# Redesigning a minibinder against an ASCH domain-containing protein

The target was an ASCH domain-containing protein from Actinomycetota.

Target sequence: MLFSASAWPGLADGSITVTFRTWAKPQAKVGGRYRVAGMLLEATDVRQVPAGSLTDDDAVAAGEANRAALLARLRHPRPDTAVWRVGLRYVGIDDRIERRAVDTLTDDDIAALRSRLERLDRGAGGPWTRTTLQLIEKYPGVVSTALARHTGQERPDFKINVRKLKEMGLTESLQVGYQLSPRGQALLRAIR

Starting binder: MEKEFLKLLKKAKKSKSKKLKRLYRVGYVLYIEFKQDGILDEKQARKALRSFKRAMKREFKKQ

Predicted structure:
């Protein structure tokens, strides 16, 4: 399910609890979970209703200003046209992102992360992961061009490599440059 | 503009409000994960920042 950026805060804070769609076939099912803008949402209700039954309250719950705005988004359906009503609940942050926020590591977690770093190093033909983590620890918020120069990498290649560490939950992007996540700090302390 | 947004995020992080904590977590994620990696261009990032800034300010008024 796609949502505009203007709807994302309302999905996050719970003020948007429904969406209306003109799908030929349902693209959601009750209990289904969907990733939207770093969030995990759950469909709580999936049913068809007549377009003529939609109210201003329905529009506000869907993140629209009023009934007229909602109907315009649906491309002005005839009142008897069936539209899909999908109830929505905020579940939490996408689990891929949530791992980066965890800063407590067990010995098993450390071993698994160390093994993954080893595989990345082997795939590149040499060690780079620990050096990159240490660089980001030392120079938080430094522009990627400068960091890439320290490693002898082109900027795009450096950014790709940092993204691999980010997918492991070890780094965070800033407005400029990077920093270690709490998880990345804990790992680096453990393996230093 | 980004500086003010990050101030609001820090304030929302410390709030006891479930809505503000959720706005913090998602707003932080969107800003960092998408803007830095080029998923959002500057226009899209600005729209997202404005939307979350307004949402956080509205919730703070209810507190």
């Amino acid at each position: 399910m796609l949502f505009s950026a203007s709807a994302w805060p309302g999905l996050a804070d719970g003020s948007i609890t429904v969406t209306f769609r003109t799908w030929a076939k349902p693209q959601a099912k009750v209990g289904g979970r969907y990733r939207v803008a770093g969030m995990l949402l759950e469909a709580t209700d999936v049913r068809q209703v007549p377009a003529g039954s939609l109210t201003d309250d329905d529009a506000v719950a869907a993140g629209e200003a009023n009934r007229a705005a909602l109907l315009a988004r649906l491309r002005h359906p005839r009142p008897d046209t069936a539209v899909w009503r999908v109830g929505l609940r905020y579940v939490g942050i996408d689990d891929r992102i949530e791992r980066r926020a965890v800063d407590t590591l067990t010995d098993d977690d450390i071993a698994a992360l160390r093994s993954r770093l080893e595989r990345l190093d082997r795939g590149a033909g040499g060690p780079w992961t620990r050096t990159t983590l240490q660089l980001i620890e030392k120079y938080p918020g430094v522009v990627s061009t400068a960091l890439a120069r320290h490693t002898g990498q082109e900027r795009p290649d450096f950014k790709i490599n940092v993204r691999k560490l980010k997918e492991m939950g070890l780094t965070e992007s800033l407005q400029v440059g990077y920093q270690l996540s709490p998880r990345g700090q804990a790992l680096l302390r453990a393996i230093r | 503009m980004e500086k003010e947004f990050l101030k609001l995020l820090k304030k929302a992080k410390k709030s006891k409000s479930k809505k503000l904590k959720r706005l913090y977590r998602v707003g932080y994620v969107l800003y960092i994960e998408f803007k830095q990696d080029g998923i959002l261009d500057e226009k899209q990032a600005r729209k997202a920042l404005r939307s979350f800034k307004r949402a956080m300010k509205r919730e703070f008024k209810k507190q």

All structures and outcomes here were computed, and none was tested at the bench.

## Trial 1: alanine for Lys47, histidine for Glu59

Two substitutions went into the binder's third helix: alanine in place of Lys47, which lay against the target's Ala5, and histidine in place of Glu59, which had no stable contact. Against the starting design, the pair was predicted to make a better binder.

Ala47 only grazed Ala5, but His59 hydrogen-bonded to the target's Asp13. Replacing an acid near that aspartate with a hydrogen-bond donor plausibly helped, although neither substitution was tested alone. This design became the parent for what followed.

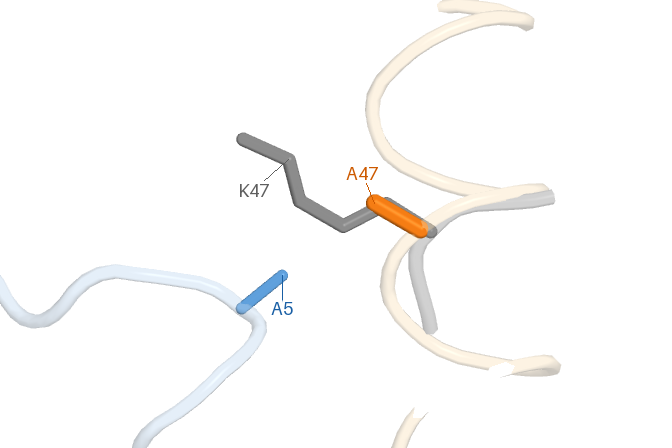
Alanine in place of Lys47 near the target's Ala5, with the old binder laid onto the new pose, the old side chain gray, the new one orange and target residues blue. Dashes in these pictures mark polar contacts in a single prediction; the text goes by what most predictions agree on, which may be fewer bonds.

## Trial 2: glycine for Tyr28, glutamate for Ala55

Glycine went in place of Tyr28, a second-helix residue with no steady partner, and glutamate in place of Ala55, which rested on the target's Pro9 from the third helix. The predicted effect was much weaker binding.

The model could not place this variant reliably. Glycine may have loosened the helix, or glutamate may have been too large and charged to sit against proline. The parent was kept.

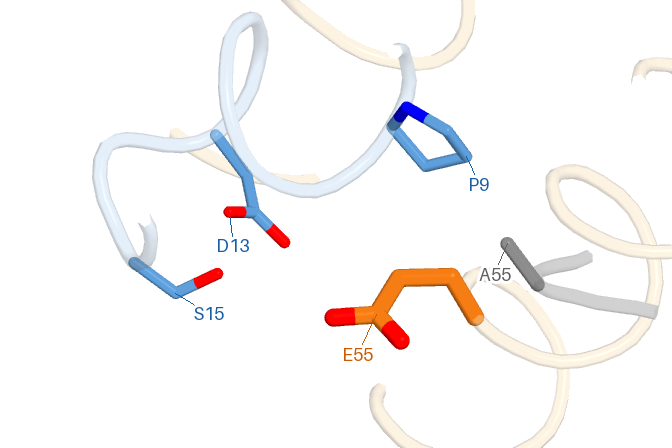
Glutamate in place of Ala55, with the target's Pro9, Asp13 and Ser15.

## Trial 3: proline for Asp37, histidine for Phe52

Proline went in place of Asp37, which ended the second helix, formed a salt bridge with the target's Lys166 and hydrogen-bonded to its Ser173. Histidine went in place of Phe52, which packed against the target's Trp8 and Pro9 from the third helix. The computed call was far worse.

No dependable pose emerged. Proline removes both the charge and the backbone NH, making it a reasonable suspect, but the trial did not separate the substitutions. Both were dropped.

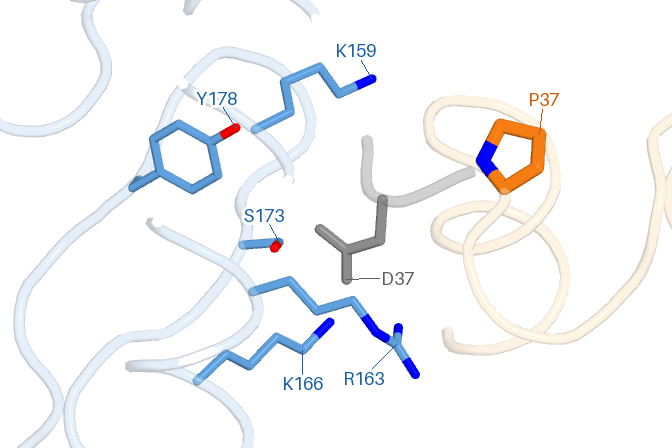
Proline in place of Asp37, laid onto the parent's pose, with the target's Lys159, Arg163, Lys166, Ser173 and Tyr178.

## Trial 4: tyrosine for Ala48

Tyrosine went in place of Ala48, whose methyl group met the target's Trp8 from the third helix. Against the parent, this was predicted to leave a poorer binder.

Tyr48 still touched Trp8, but the binder's Arg22 lost the target's Asp13 while gaining its Ala12, and the binder's Ile32 left the target's Leu174. The ring was probably too bulky for this close approach, and it was not retained.

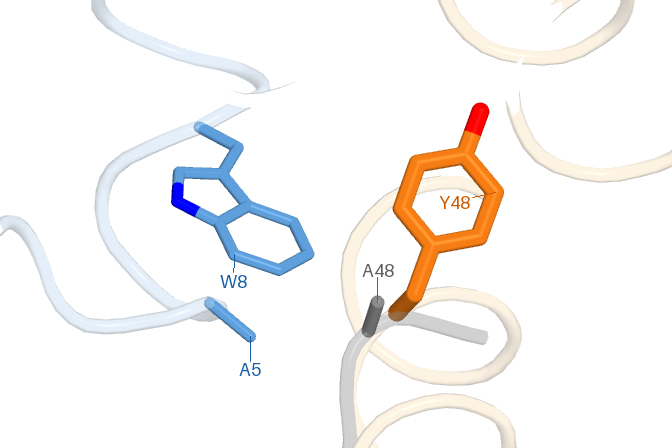
Tyrosine in place of Ala48, with the target's Ala5 and Trp8.

## Trial 5: glutamine for Arg22, tyrosine for Ile39

Glutamine went in place of Arg22, which reached from the second helix to hydrogen-bond with the target backbone at Ala12 and Asp13 and packed against Asp13 and Tyr90. Tyrosine went in place of Ile39, a loop residue touching the target's Arg163. The expected effect was weaker binding.

The binder shifted. Gln22 packed and hydrogen-bonded with Tyr90 but lacked the backbone bonds, while Tyr39 lay against the target's Arg96, Ile97 and Arg100. The binder's Ile32 and Gln36 both left the target's Ser173. The new contacts apparently did not compensate, and the parent stood.

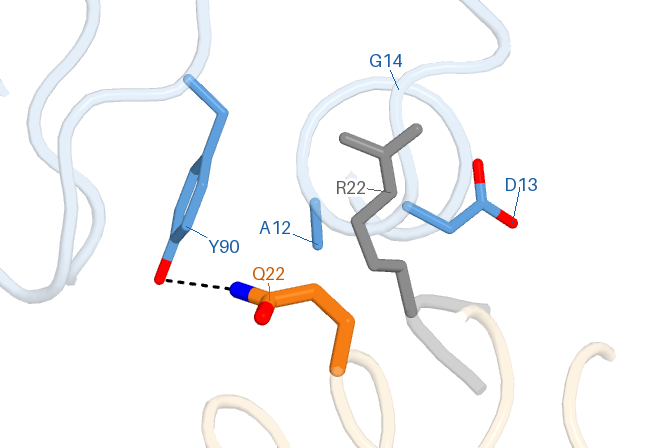
Glutamine in place of Arg22, with the target's Ala12, Asp13, Gly14 and Tyr90.

## Trial 6: valine for Arg22, methionine for Ala47

This trial put valine in place of the backbone-binding Arg22, and methionine in place of Ala47, which just brushed the target's Ala5. The prediction came out far worse.

Val22 packed against the target's Ala12 and Tyr90, and Met47 against Ala5. Valine's side chain cannot donate hydrogen bonds, which may explain the loss, though methionine could have contributed. Neither was kept.

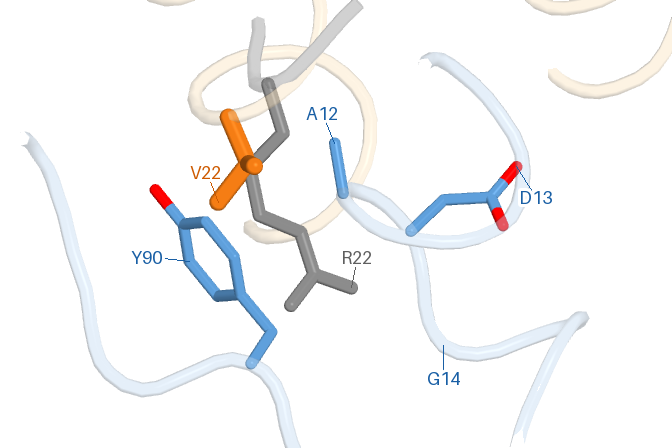
Valine in place of Arg22, with the target's Ala12, Asp13, Gly14 and Tyr90.

## Trial 7: glutamate for Gln36

Glutamate went in place of Gln36, late in the second helix. The glutamine packed against the target's Ser173 and Leu174 and hydrogen-bonded to the backbone of Leu174 and Gln175, while its own backbone bonded to the target's Lys159. Relative to the parent, predicted binding was essentially unchanged.

Glu36 held no steady contact, while the binder's Phe34 picked up the target's Gly38 and Ile97. Either that compensated or the glutamine's bonds mattered less than they appeared to. The parent retained Gln36.

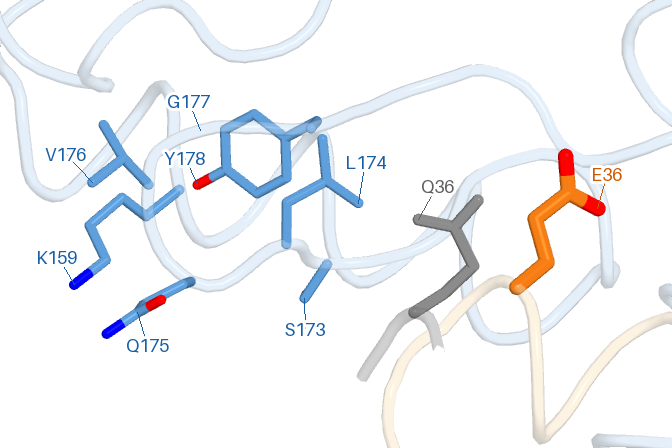
Glutamate in place of Gln36, with the target's Lys159 and Ser173 through Tyr178.

## Trial 8: valine for Gln36, tryptophan for Ala47

Valine went in place of Gln36, with its contacts around the target's Leu174, and tryptophan in place of Ala47, at the fringe of the target's Ala5. The modelled result was a large drop in binding.

The model found no convincing arrangement. Valine suits helices poorly and tryptophan may have crowded the target, so either could have been responsible. Both were discarded.

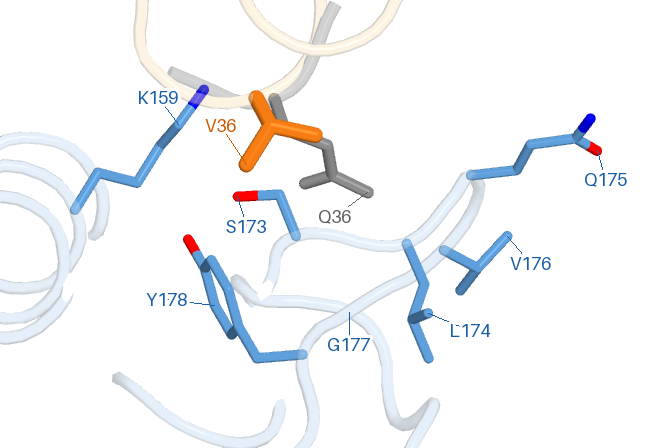
Valine in place of Gln36, laid onto the parent's pose, with the target's Lys159 and Ser173 through Tyr178.

## Trial 9: isoleucine for Leu6

In the binder's first helix, isoleucine went in place of Leu6, which scarcely reached the target's Gln175. The computed call was no real difference.

Ile6 packed against Gln175, the binder's Arg22 regained the target's Ala12, and the binder's Gln36 stopped packing on the target's Ser173. Exchanging similar hydrophobes at the periphery seemed to matter little, and Leu6 stayed.

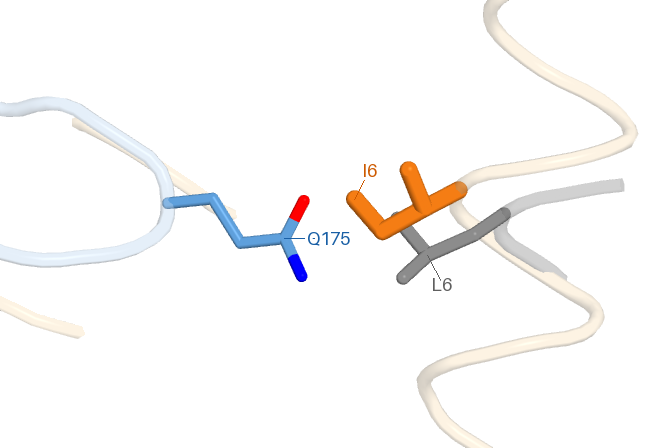
Isoleucine in place of Leu6, with the target's Gln175.

## Trial 10: arginine for Ala48

Arginine went in place of Ala48, the small residue against the target's Trp8. Compared with the parent, this was predicted to give a much poorer binder.

No reliable pose remained. Arginine can stack on tryptophan given room, but together with the tyrosine result this suggested there was little room here. The parent was unchanged.

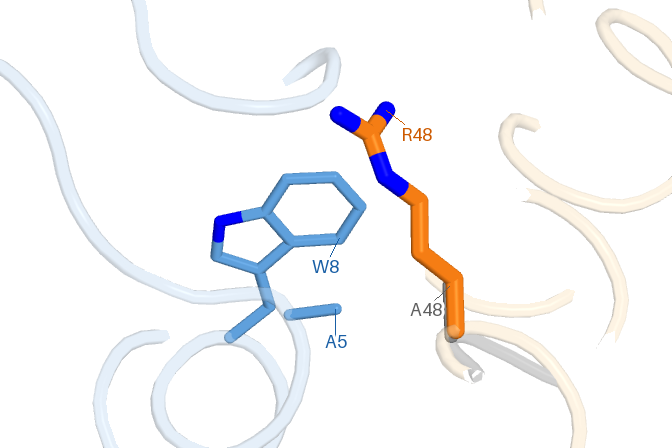
Arginine in place of Ala48, laid onto the parent's pose, with the target's Ala5 and Trp8.

## Trial 11: valine for Phe52

Valine went in place of Phe52, whose ring lay against the target's Trp8 and Pro9. The expected effect was far weaker binding.

The binder could no longer be positioned with confidence. Hydrophobicity alone was apparently insufficient: a short, branched side chain probably could not cover proline as a flat ring does. Phe52 stayed.

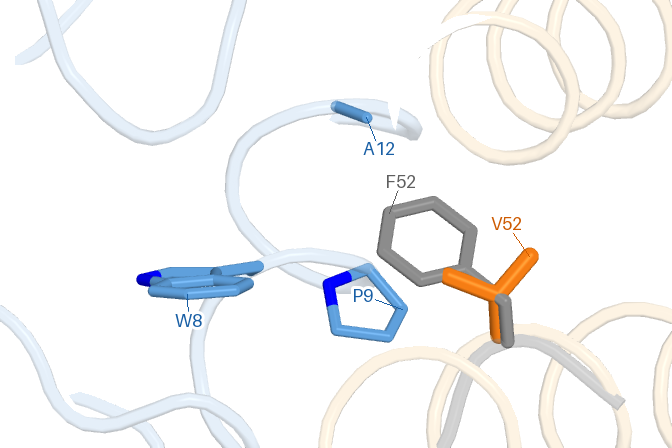
Valine in place of Phe52, laid onto the parent's pose, with the target's Trp8, Pro9 and Ala12.

## Trial 12: alanine for Gln36

Alanine went in place of Gln36, which bonded to the target backbone at Leu174 and Gln175. The modelled verdict was worse.

The pose moved and Ala36 had no lasting partner. The binder's Ile32 left the target's Ser173 and Leu174, and its Asp37 no longer packed against the target's Lys166. Glutamate had shed the glutamine's contacts without penalty, so their loss alone did not explain this; a longer polar side chain may have helped preserve the pose. Alanine was not adopted.

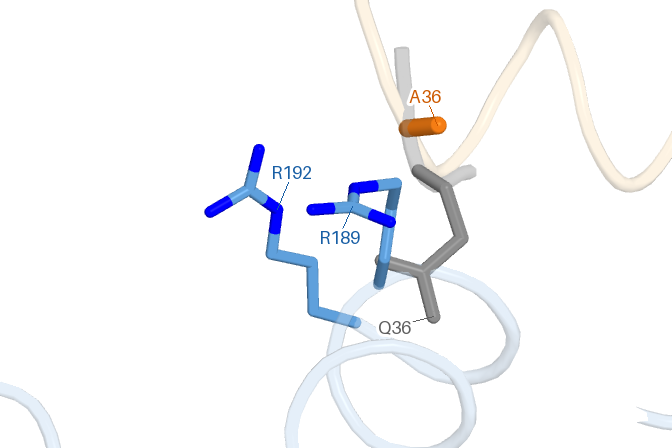
Alanine in place of Gln36, with the old binder laid onto the new pose and the target's Arg189 and Arg192 drawn.

## Trial 13: lysine for Arg22, arginine for Phe52

Lysine went in place of Arg22, which bonded to the target backbone at Ala12 and Asp13, and arginine in place of Phe52, on the target's Trp8 and Pro9. Against the parent, the pair was predicted to leave a far poorer binder.

There was no trustworthy pose to inspect. Lysine keeps the charge but lacks arginine's broad hydrogen-bonding head, while Arg52 put a flexible, charged chain where a ring had been. Either could have hurt, and neither went forward.

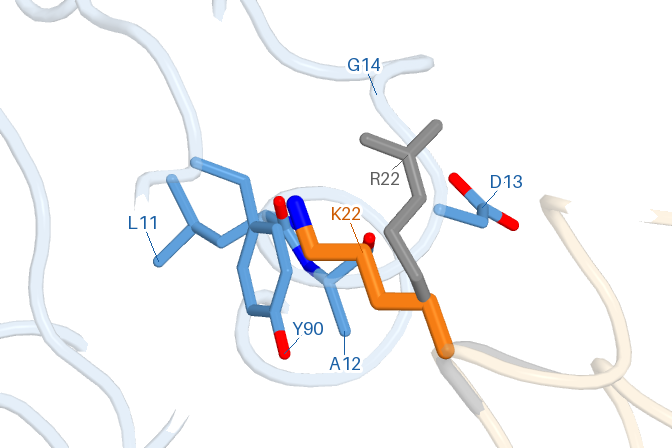
Lysine in place of Arg22, laid onto the parent's pose, with the target's Leu11 through Gly14 and Tyr90.

## Trial 14: glycine for Ala48

Glycine went in place of Ala48, removing the methyl group that touched the target's Trp8. The predicted effect was stronger binding.

Gly48 only skimmed the target's Ala5 and Trp8. The binder's Glu33 gained the target's Ile97, while its Leu30 lost the target's Ala37. Glycine usually costs helix stability, but the trend across glycine, alanine, tyrosine and arginine suggested that clearance mattered more here. This became the parent.

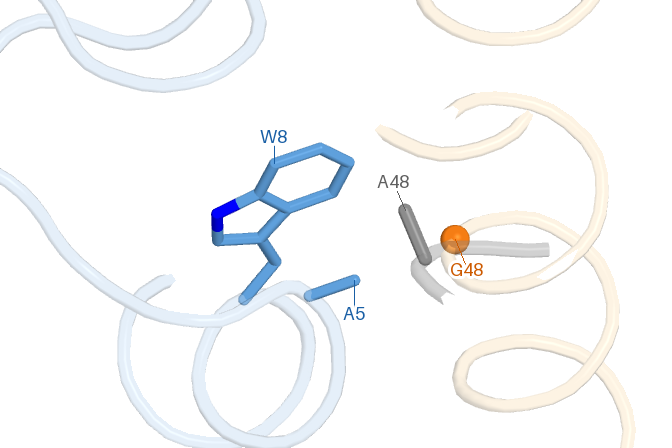
Glycine in place of Ala48, with the target's Ala5 and Trp8.

## Trial 15: arginine for Tyr28

Arginine went in place of Tyr28, which still had no consistent target contact. The predicted call was about the same.

Arg28 found no steady partner either. The binder's Ile39 and Leu40 gained the target's Arg96 and Ala37, respectively, while the binder's Asp37 lost its bonds to the target's Lys166 and Ser173. These changes may have cancelled out, and Tyr28 remained.

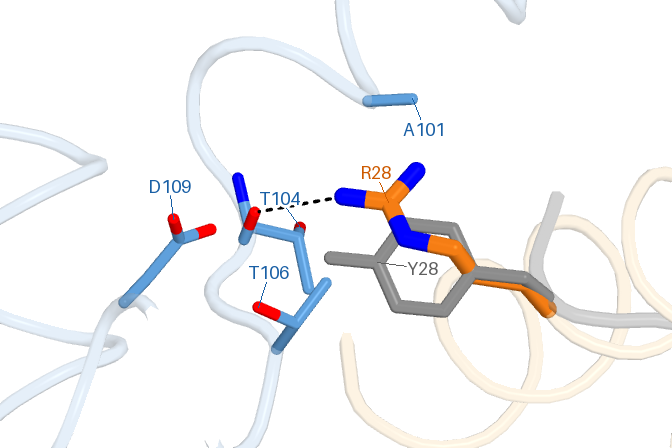
Arginine in place of Tyr28, with the old binder laid onto the new pose and the target's Ala101, Thr104, Thr106 and Asp109 drawn.

## Trial 16: isoleucine for Val29, histidine for Phe52

Isoleucine went in place of Val29, which touched the target's Ile93 from the second helix, and histidine in place of Phe52, which now covered the target's Trp8, Pro9 and Ala12. Against the parent, this was predicted to yield a better binder.

Ile29 spanned the target's Ile93 and Ile97, while His52 kept only Pro9. The binder's Tyr28 gained a hydrogen bond to the target's Ser173 backbone, though its Lys19 and Arg22 lost the target's Asp13. The longer isoleucine may have filled a hydrophobic gap while histidine preserved a ring on proline, but neither was isolated. Histidine's presence here also pointed toward Pro37 as the trouble in trial 3, albeit on a different parent. Both substitutions were carried forward.

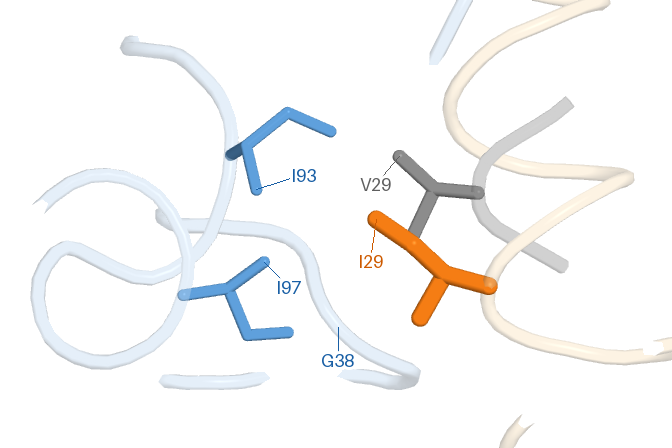
Isoleucine in place of Val29, with the target's Gly38, Ile93 and Ile97.

## Trial 17: alanine for Ser51

Alanine went in place of Ser51, a third-helix residue that hydrogen-bonded to the backbone of the target's Ser6 and packed against Ser6 and Pro9. The expected effect was much weaker binding.

Ala51 retained only the packing on Ser6. The binder's Leu23 also lost the target's Asp13, and its Glu33 lost the salt bridge to the target's Lys166. The hydroxyl probably fixed the helix in register, with consequences across the interface. Ser51 was kept.

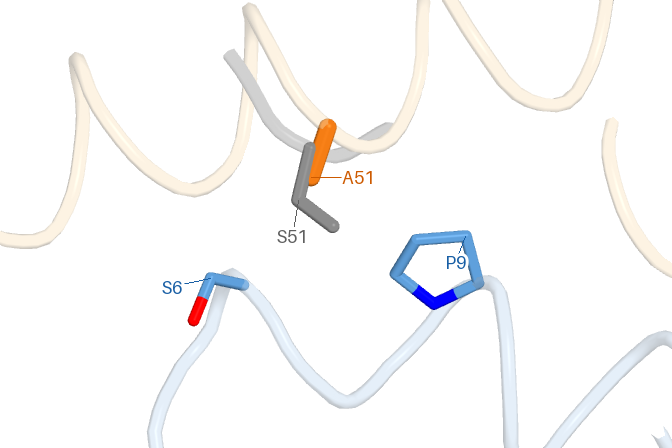
Alanine in place of Ser51, with the target's Ser6 and Pro9.

## What this target wants from a binder

The best design came from trial 16 and carried Ile29, Ala47, Gly48, His52 and His59. It was predicted to bind far better than the starting design, with a confidently modelled interface.

Final binder: MEKEFLKLLKKAKKSKSKKLKRLYRVGYILYIEFKQDGILDEKQARAGLRSHKRAMKRHFKKQ

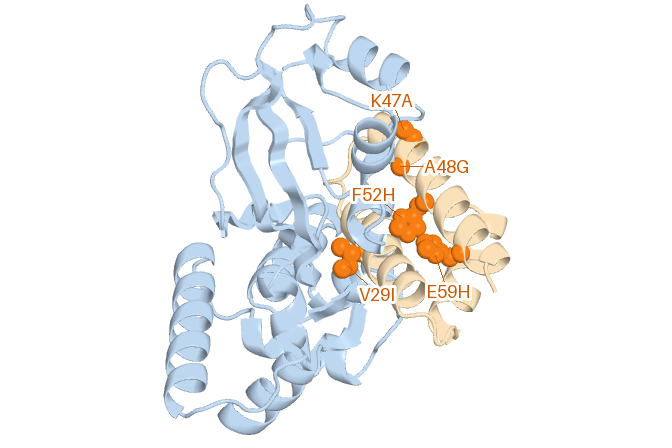
The final complex, with the target pale blue, the binder pale orange and side chains that differ from the start as orange spheres.

The predictions favored a close fit between the binder's third helix and the target's Ser6, Trp8 and Pro9. Single substitutions gave the clearest evidence: glycine at binder position 48, the serine hydroxyl at 51, and a ring rather than valine at 52. Small residues at 47 and 55 and a histidine at 59, facing the target's Asp13, were also favored, though only in paired trials.

Along the binder's second helix, Leu23, Val26, Ile29, Leu30 and Phe34 supplied hydrophobic packing, with Ile29 against the target's Ile93 and Ile97. The binder's Arg22 bonded to the target's Ala12 backbone, and every pair that replaced it fared worse. The binder's Glu33 and Asp37 met the target's basic patch, both pairing with Lys166 and Glu33 also with Arg100. Binder position 36 accepted glutamine or glutamate, while positions 6 and 28 tolerated isoleucine and arginine, respectively.

The predictions argued against bulk at binder position 48, alanine at 36 or 51, and valine at 52. With less certainty, they also disfavored large hydrophobic residues at 47 and proline at 37.